# Substitutions in a minibinder against a pentapeptide repeat protein

The starting design is a 90-residue minibinder that lays its third and fourth helices across the strands and loops of its target, a bacterial pentapeptide repeat-containing protein. Every structure and outcome here comes from computation, with nothing measured.

Target sequence: MDFTAHQAPMALQRLKDQGGFNGDRIESCAMPTVFASGSDWLRTVVEKSDLAEGNLAGTRIRETTFAHTALRKARLRAARLERVELYFCDLNEIDAAQLSGRRLKVHGCEAMNAVFSGASLSVARFEDTKLYRAKFDGALIVRTVFADARLGAASMEKADFSGAKLIDVSMRGANLMAASFARAMLIGVDLRDAALAGADFSGATTIGCRLPAEFGS

Starting binder: DDDNKDPYKILTPEEQEEVFDRLFEKYYNEKAERFPKKAEGYSKDWVLRTAKRIIRKNDFQLGTRKEIREYVKTILSVYLGSDDDDDEDR

In silico complex, binder last:
């Protein structure tokens, strides 16, 4: 069903009655602080909508696209995402701790101060995305791509980037202590002022990277 | 045929540009055949310009065939995928 601006109450009622969305389109709907904890979203398109400060904790989201949509400060703790795409969204300050994601695509988004601590991401892609001061501490980031991503001052202590592909990425001033880049591919990655104590680069390919002075360049 | 030439020989700047463009064309076409859906989203011209922009932005130089080959193959793996990528995980 297509929900437009004046039909936001109907979209909220669908969520209440069906426990989620299936094959729906939500466009220009204002639903700030929406209560969707534990709901199930399948084959849905959300665009130009406001879900700021929404409670999406524990939500299962599959084959769903969010475009030009506000999710600032939304709670996505322990949400399970599969084949989810986020385009040009406001993801600033989201709580995505312990989020599980497979084939997650984030493109052109702002996700400053976003929290992904303990998240498990596989076959994910972060492109053209602002992740300044984001937290990925202890995250598993298997076979994930970061392209034209800004991770300045991000916290990624003990994060597992094994096999990841990073291209044209800034991690300036980031905390990468005890992080793993085993067999990762790093091209044009700026690591100046980053903390790299205990970081593992075994088998990694590095091309055109900038390293902190104490690490050598 | 670049496969028959010394991969460690230091190339002149003119040779570097010629070898880069030739190897990029070859490997892009090979990748596009294997990953046609990705090639629709990442055109040859766009990826080429991006690859050269990254070199300029990060101020490094690829002086040998070996270095050019590694760089080109790695760039293409990021945008068009690699044999290790399995799109059957759905």
């Amino acid at each position: 069903m297509d929900f437009t601006a004046h039909q936001a109450p109907m979209a909220l009622q669908r969520l209440k009655d069906q426990g989620g969305f299936n094959g729906d389109r939500i466009e220009s709907c204002a639903m700030p602080t929406v209560f969707a904890s534990g709901s199930d979203w399948l084959r849905t398109v959300v665009e130009k909508s406001d879900l700021a400060e929404g409670n999406l904790a524990g939500t299962r989201i599959r084959e769903t696209t969010f475009a030009h949509t506000a999710l600032r400060k939304a709670r996505l703790r322990a949400a399970r995402l599969e084949r989810v795409e986020l385009y040009f969204c406001d993801l600033n300050e989201i709580d995505a701790a312990q989020l599980s994601g497979r084939r997650l695509k984030v493109h052109g988004c702002e996700a400053m101060n976003a929290v992904f601590s303990g998240a498990s991401l596989s076959v994910a892609r972060f492109e053209d995305t602002k992740l300044y001061r984001a937290k990925f501490d202890g995250a598993l980031i298997v076979r994930t791509v970061f392209a034209d991503a800004r991770l300045g001052a991000a916290s990624m202590e003990k994060a597992d980037f094994s096999g990841a592909k990073l291209i044209d990425v800034s991690m300036r001033g980031a905390n990468l202590m005890a992080a793993s880049f085993a067999r990762a591919m790093l091209i044009g990655v700026d690591l100046r002022d980053a903390a790299l104590a205990g970081a593992d680069f075994s088998g990694a390919t590095t091309i055109g990277c900038r390293l902190p002075a104490e690490f050598g360049s | 045929d670049d496969d028959n030439k010394d991969p460690y020989k230091i190339l002149t700047p003119e040779e570097q540009e010629e070898v880069f463009d030739r190897l990029f064309e070859k490997y892009y076409n090979e990748k596009a055949e294997r990953f046609p859906k990705k090639a629709e989203g990442y055109s040859k011209d766009w990826v080429l310009r991006t690859a050269k922009r990254i070199i300029r932005k990060n101020d490094f130089q690829l002086g040998t065939r070996k270095e050019i080959r590694e760089y080109v193959k790695t760039i293409l793996s990021v945008y068009l995928g690699s044999d290790d990528d399995d799109d059957e995980d759905r």

Binder residues Ile54, Phe60, Tyr71, Thr74, Ile75 and Val78 cover a hydrophobic strip formed by target Ile167, Met185, Ile187 and Ile207. Beside it, binder Arg53 and Lys57 make salt bridges to target Asp168, while the binder's acidic tail lies near target arginines. Each design is built on the best one so far, the incumbent, and compared with it.

## N58Y and F60L

Asn58, in the binder's third helix, rests against target Gly188, and Phe60, in the following loop, meets target Ile207 and Gly208. Would you expect N58Y with F60L to help this binder engage the target?

No, predicted engagement seems unaffected. Tyr58 hydrogen-bonds to target Asp168 and the Gly188 backbone, while Leu60 keeps only Ile207. A gain and a loss may be cancelling, and the starting design remains the incumbent.

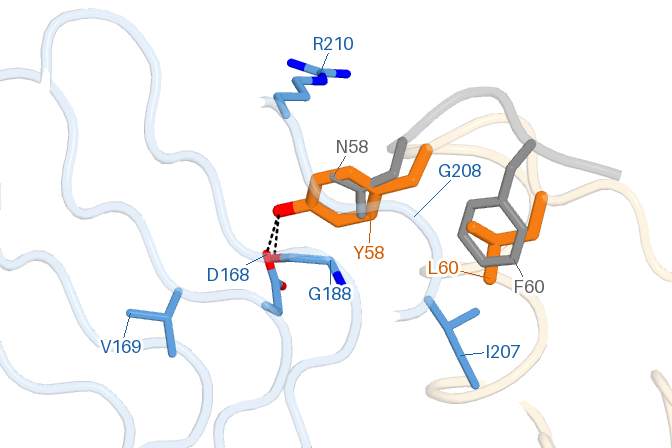
N58Y and F60L near target Asp168, Gly188 and Ile207, with old side chains gray, new ones orange and target residues blue. Here and below, any dashes link polar atoms that lie close in one sampled model; the text goes by what most predictions agree on, which may be fewer bonds.

## N58W

Here Asn58, whose only target partner is Gly188, changes alone. Would N58W be a gain or a loss for binding?

A predicted gain, and this design becomes the incumbent. Trp58 spreads over target Asp168, Gly188, Val189, Asp190 and Arg210, with a hydrogen bond to Asp168 and a backbone hydrogen bond to Arg210. Its broad ring probably covers loop surface that asparagine cannot reach.

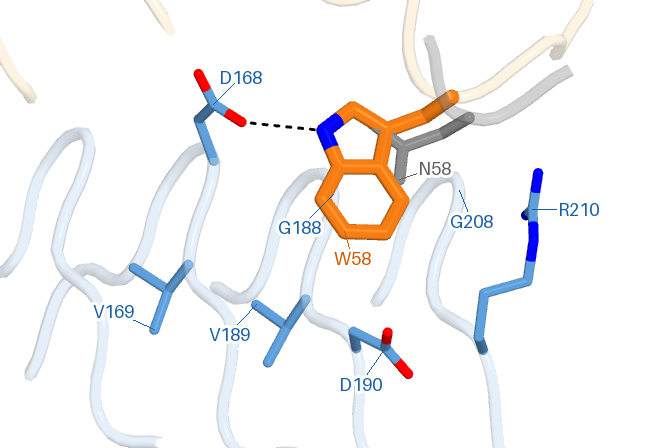
N58W beside target Asp168, Gly188, Val189, Asp190 and Arg210.

## E88K

Glu88, in the binder's tail, forms salt bridges with target Arg83 and Arg103. Which bin does E88K belong in: stronger binder, weaker binder, or no change?

No change is predicted. Lys88 finds no lasting partner, which suggests that these salt bridges contribute little, as is common for exposed, flexible charges.

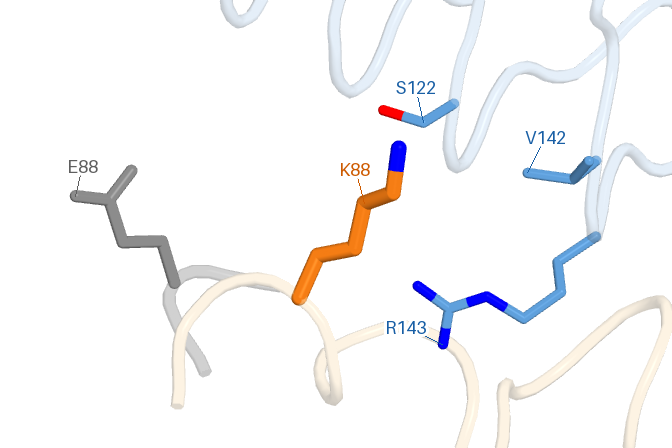
E88K, with the old binder laid onto the new pose, and target Ser122, Val142 and Arg143.

## S77K and D86E

Ser77, in the fourth helix, lies at the edge of target Lys165 and Met185, and Asp86, in the tail, pairs with target Arg102 and Arg103. What do S77K and D86E do to affinity?

Nothing meaningful; predicted affinity holds steady. Lys77 leans against Lys165 and Met185, and Glu86 retains only the Arg102 bridge. Neither substitution is carried forward.

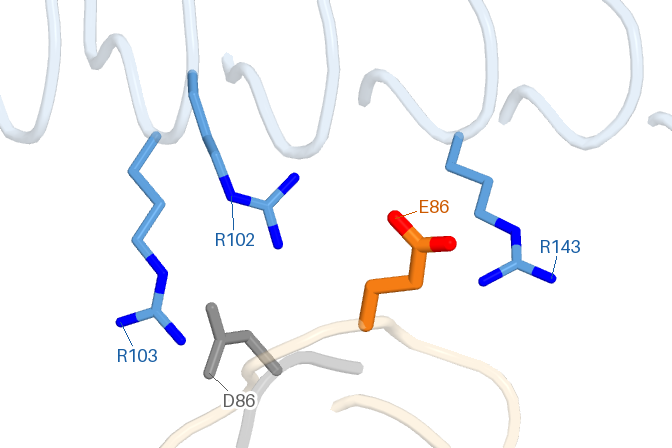
D86E near target Arg102, Arg103 and Arg143.

## W58S

Trp58 spans the target's loops from Asp168 to Arg210. Would you expect W58S to help engagement?

No, it is predicted to hinder it. Ser58 merely grazes target Gly188 and Gly208, and the hydrogen bond to Asp168 is gone. Serine is probably too short to span this surface, so Trp58 stays.

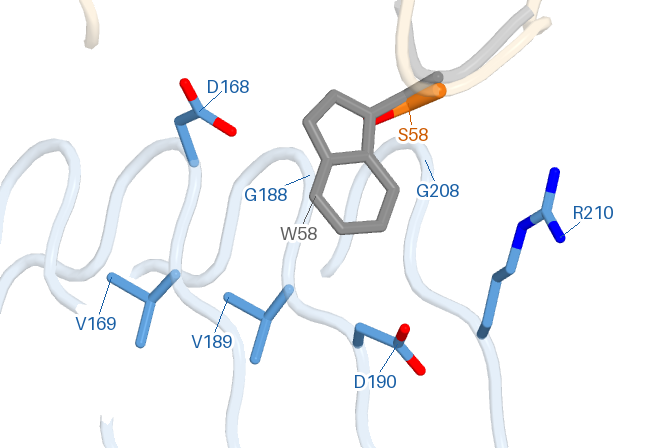
W58S with target Asp168, Gly188, Gly208 and Arg210.

## G41E and F60I

Gly41, in the second helix, has no consistent contact with the target, while Phe60 touches target Ile207 and Gly208. Would G41E with F60I be a gain or a loss?

A computed gain, and both pass into the incumbent. Glu41 forms a salt bridge with target Lys105, though it also approaches the like-charged Glu127, and Ile60 sits against Ile207. Elsewhere, binder Glu70, Tyr79 and Ser82 pick up target Ile207, Ile167 and Lys165, respectively. The new charge pair or a closer seating may be responsible, but the two substitutions cannot be credited separately.

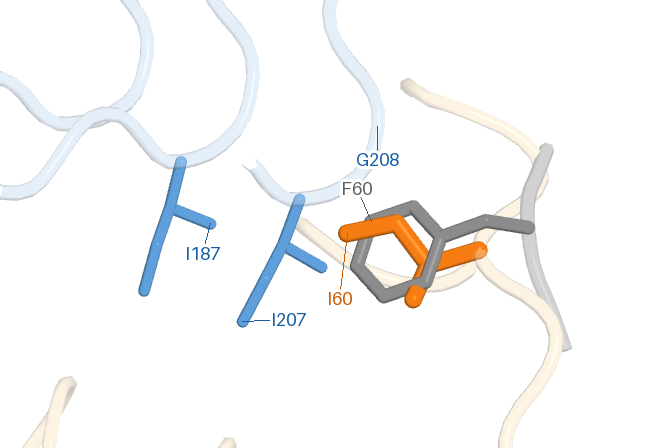
F60I beside target Ile187, Ile207 and Gly208.

## I54T

Ile54, in the third helix, lies against target Ile167 and Asp168. Does I54T make a stronger binder, a weaker binder, or no change?

No change, by prediction. Thr54 lets go of Asp168 but still meets Ile167, so a smaller branched side chain appears sufficient. The incumbent stands.

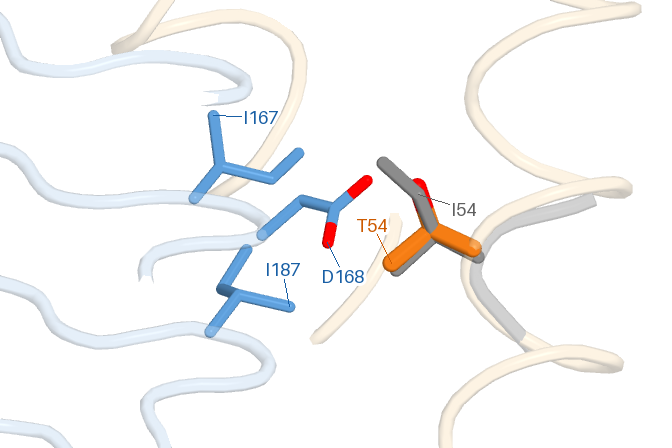
I54T near target Ile167, Asp168 and Ile187.

## Y42R and I54A

Tyr42, in a binder loop, hydrogen-bonds to target Glu127, and Ile54 contacts target Ile167 and Asp168. What do Y42R and I54A do to affinity?

They lower the predicted affinity and are dropped. Arg42 bridges to Glu127 but comes near positively charged target Arg125. Ala54 loses touch with the target, and binder Glu41 loses its bridge to target Lys105. Repulsion, lost hydrophobic contact or both could account for the decline.

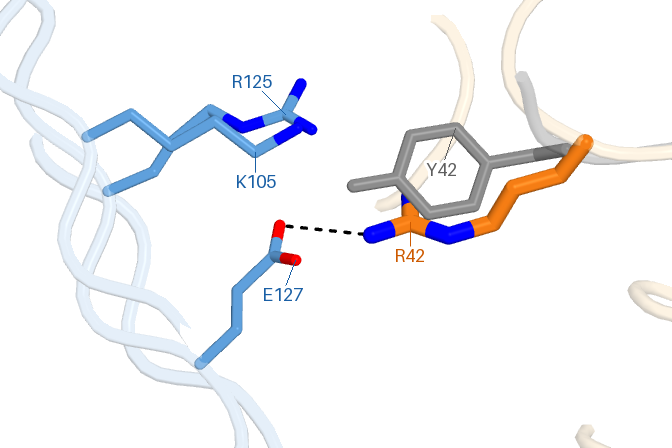
Y42R among target Lys105, Arg125 and Glu127.

## V78Q and E88W

Val78, in the fourth helix, nestles against target Lys165 and Ile167, and its backbone hydrogen-bonds to Arg125. Binder Glu88 pairs with target Arg83 and Arg103. Would you expect V78Q with E88W to help engagement?

No, predicted engagement is far poorer. Gln78 keeps valine's partners, while Trp88 trades the salt bridges for contact with target Arg103 and Lys105. Binder Glu70, Ser82 and Asp89 also lose contacts. Because position 88 tolerates lysine, suspicion falls on placing a polar amide against Ile167, although the bulky tryptophan could also be at fault.

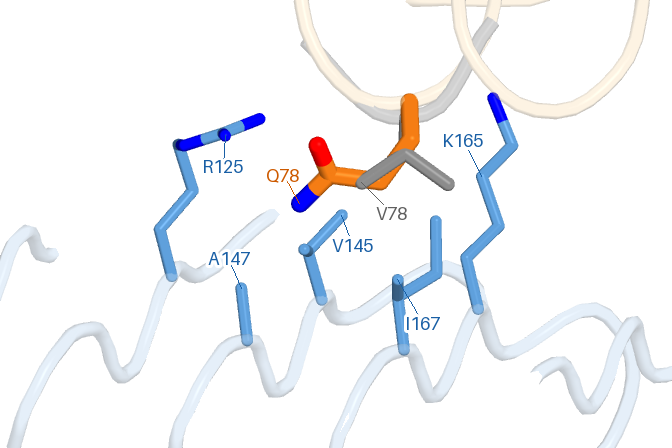
V78Q with target Arg125, Lys165 and Ile167.

## D89E

Asp89, near the binder's C-terminus, forms a salt bridge with target Arg103. Would D89E be a gain or a loss for binding?

Neither one, as modelled. Glu89 makes the same bridge, and the tail presumably accommodates the extra length easily.

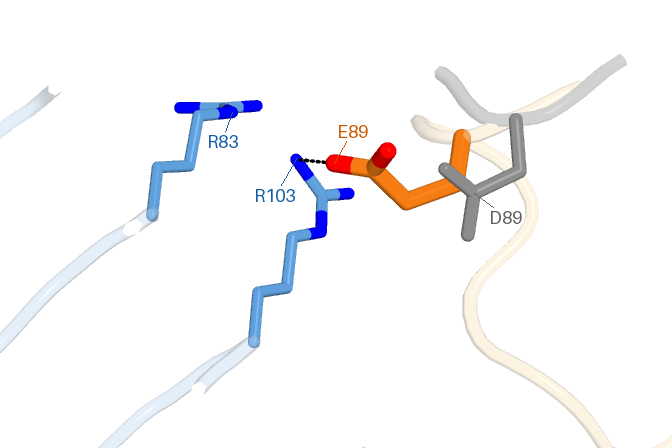
D89E near target Arg83 and Arg103.

## E70N and E88D

Glu70, in the fourth helix, touches target Ile207, and Glu88 bridges to target Arg83 and Arg103. Where would you sort E70N with E88D: stronger, weaker, or no change?

No change in predicted binding. Asn70 only brushes target Thr205 and Ile207, and the shorter Asp88 holds just target Arg83. The contacts given up seem peripheral, and the incumbent is retained.

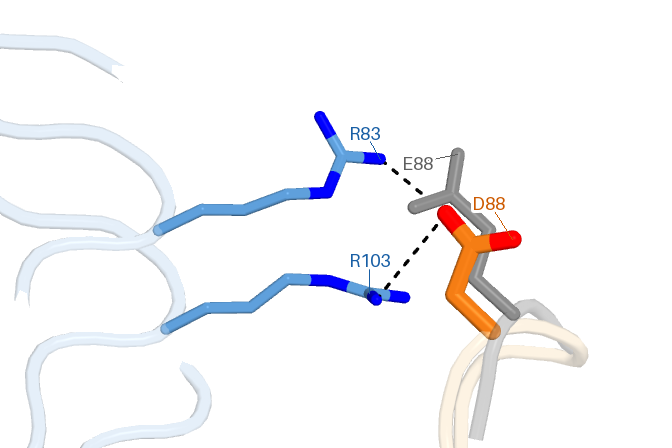
E88D beside target Arg83 and Arg103.

## Y79S

Tyr79, in the fourth helix, rests on target Ile167. What does Y79S do to the binder's affinity?

It is expected to lower it. Ser79 makes no persistent contact, and binder Val78 loses its backbone hydrogen bond to target Arg125. The ring likely both covers the hydrophobic strip and helps position this end of the helix. Tyr79 stays.

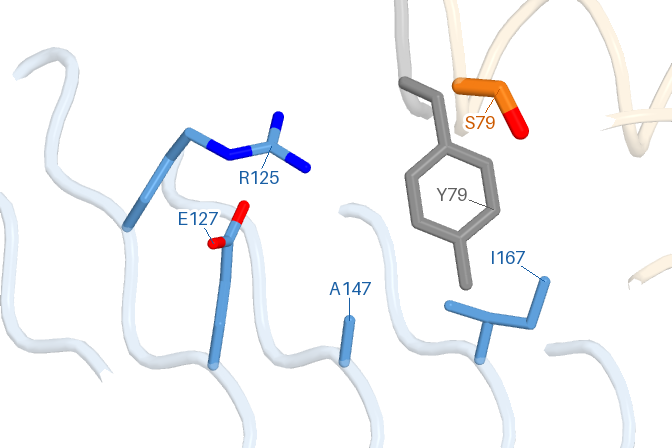
Y79S with target Arg125, Ala147 and Ile167.

## I54V and T74A

Ile54 meets target Ile167 and Asp168, and Thr74, in the fourth helix, faces target Met185 and Ile187. Would you expect I54V with T74A to help engagement?

Yes, the pair is predicted to help, giving a new incumbent. Val54 keeps Ile167 alone, and Ala74 still touches Met185 and Ile187. No contact is added, so the contacts do not explain the gain. Removing a hydroxyl from a nonpolar patch or trimming bulk might improve the fit, but neither substitution is tested alone.

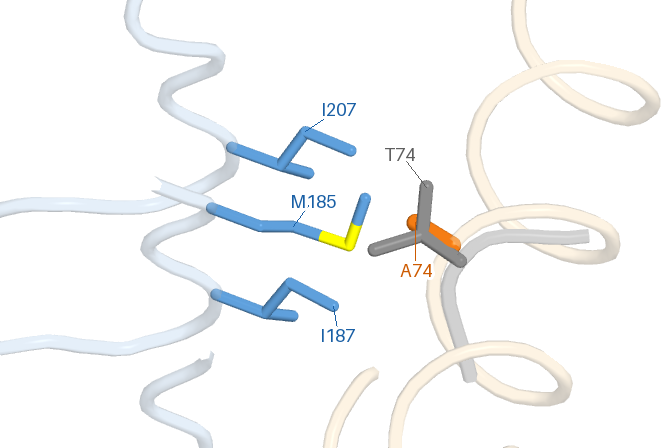
T74A facing target Met185, Ile187 and Ile207.

## D86A

In the incumbent's tail, Asp86 forms a salt bridge with target Arg102. Would D86A be a gain or a loss?

Neither is predicted, and Asp86 remains. Ala86 just skims target Arg143, while binder Asp85 gains a bridge to that arginine. Neighboring acids may be able to stand in for one another.

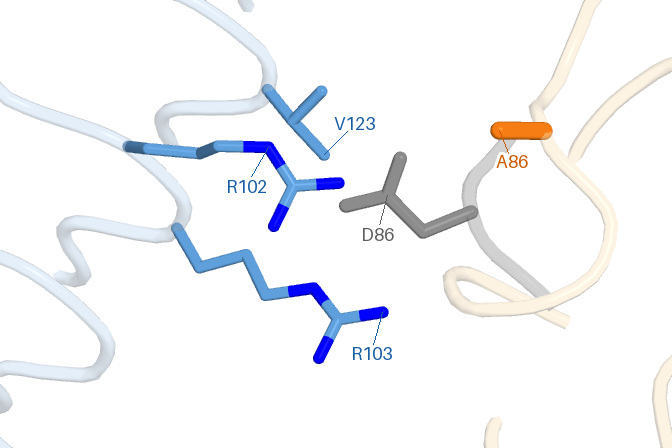
D86A near target Arg102, Arg103 and Val123.

## W58Y

Trp58 hydrogen-bonds to target Asp168 and covers Gly188, Val189, Asp190 and Arg210. Which bin suits W58Y: stronger binder, weaker binder, or no change?

No change in modelled binding, so tryptophan is kept. Tyr58 covers less but preserves the Asp168 hydrogen bond and adds one to the Gly188 backbone. Either aromatic seems to serve. The neutral result for N58Y with F60L may therefore reflect the leucine, or other differences in that earlier design.

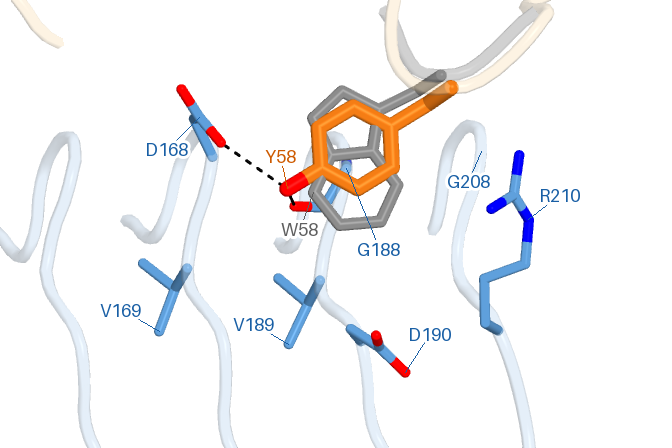
W58Y beside target Asp168, Gly188, Val189 and Asp190.

## I75L

Ile75, in the fourth helix, sits on target Ile167 and Ile187. What does I75L do to affinity?

Nothing meaningful; computed affinity holds steady and the incumbent stands. Leu75 touches only Ile167, but its matching size and hydrophobicity probably make it an even exchange.

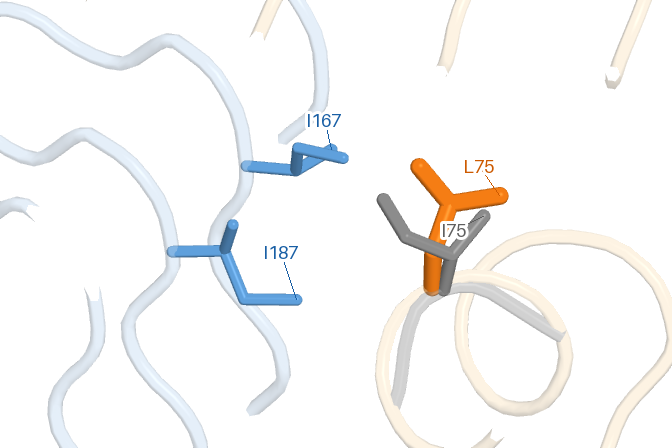
I75L with target Ile167 and Ile187.

## I75V

The same Ile75, against target Ile167 and Ile187, is now shortened by one carbon. Would you expect I75V to help engagement?

Yes, by prediction it should, and Val75 joins the incumbent. It contacts only Ile167, while binder Tyr42 settles against target Glu127. Leucine also gives up Ile187 without benefit, so that change alone is no explanation. Valine's smaller volume may let the helix seat more comfortably.

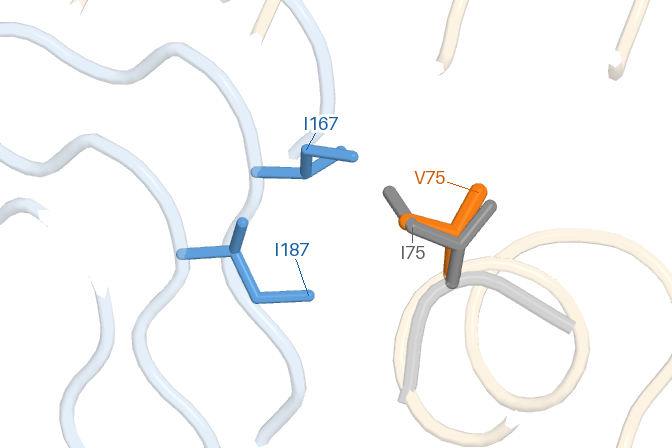
I75V with target Ile167 and Ile187.

## W58Y and S77T

Trp58 lies across the target loops around Asp168 and Gly188, and binder Ser77 now hydrogen-bonds to target Lys165 through both side chain and backbone. Would W58Y with S77T be a gain or a loss?

Neither one, as predicted, and the pair is not kept. Tyr58 again bonds to Asp168 and the Gly188 backbone. Thr77 exchanges its hydrogen bonds for close contact with target Lys165 and Met185, apparently a fair trade.

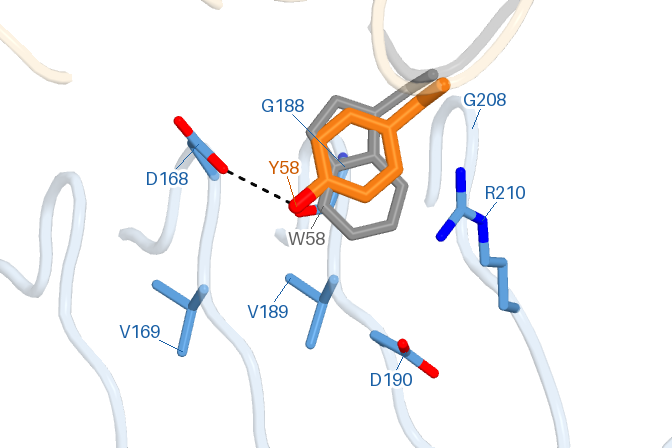
W58Y near target Asp168, Gly188 and Arg210.

## The final design and what this target wants

The best design overall is the one produced by I75V. It carries G41E, I54V, N58W, F60I, T74A and I75V, and its predicted binding is far better than that of the starting design, with a confidently modelled interface.

Final binder: DDDNKDPYKILTPEEQEEVFDRLFEKYYNEKAERFPKKAEEYSKDWVLRTAKRVIRKWDIQLGTRKEIREYVKAVLSVYLGSDDDDDEDR

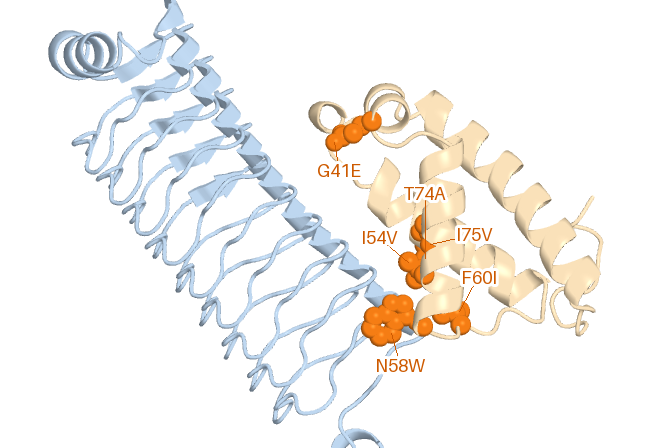
The final complex, with the target pale blue, the binder pale orange and the side chains that differ from the start as orange spheres.

The predictions favor compact nonpolar side chains over the target's strip of Ile167, Met185, Ile187 and Ile207. Binder Val54, Ile60, Ala74, Val75 and Val78 supply them, alongside the rings of Tyr71 and Tyr79. Single substitutions support Val75 and Tyr79, whereas the gains involving positions 54, 60 and 74 come from pairs.

At binder position 58, they favor a large aromatic, tryptophan or tyrosine, that covers the target's loops and hydrogen-bonds to its Asp168. Binder Arg53 and Lys57 complement the same aspartate, though neither is varied. Elsewhere, binder Glu41 and Tyr42 offer polar partners to target Lys105 and Glu127, while individual salt bridges in the tail appear to matter little.

The predictions argue against shrinking binder position 58 or 79 to serine. With less certainty, because each comes from a paired substitution, they also discourage arginine at 42, alanine at 54 and especially glutamine at 78 combined with tryptophan at 88.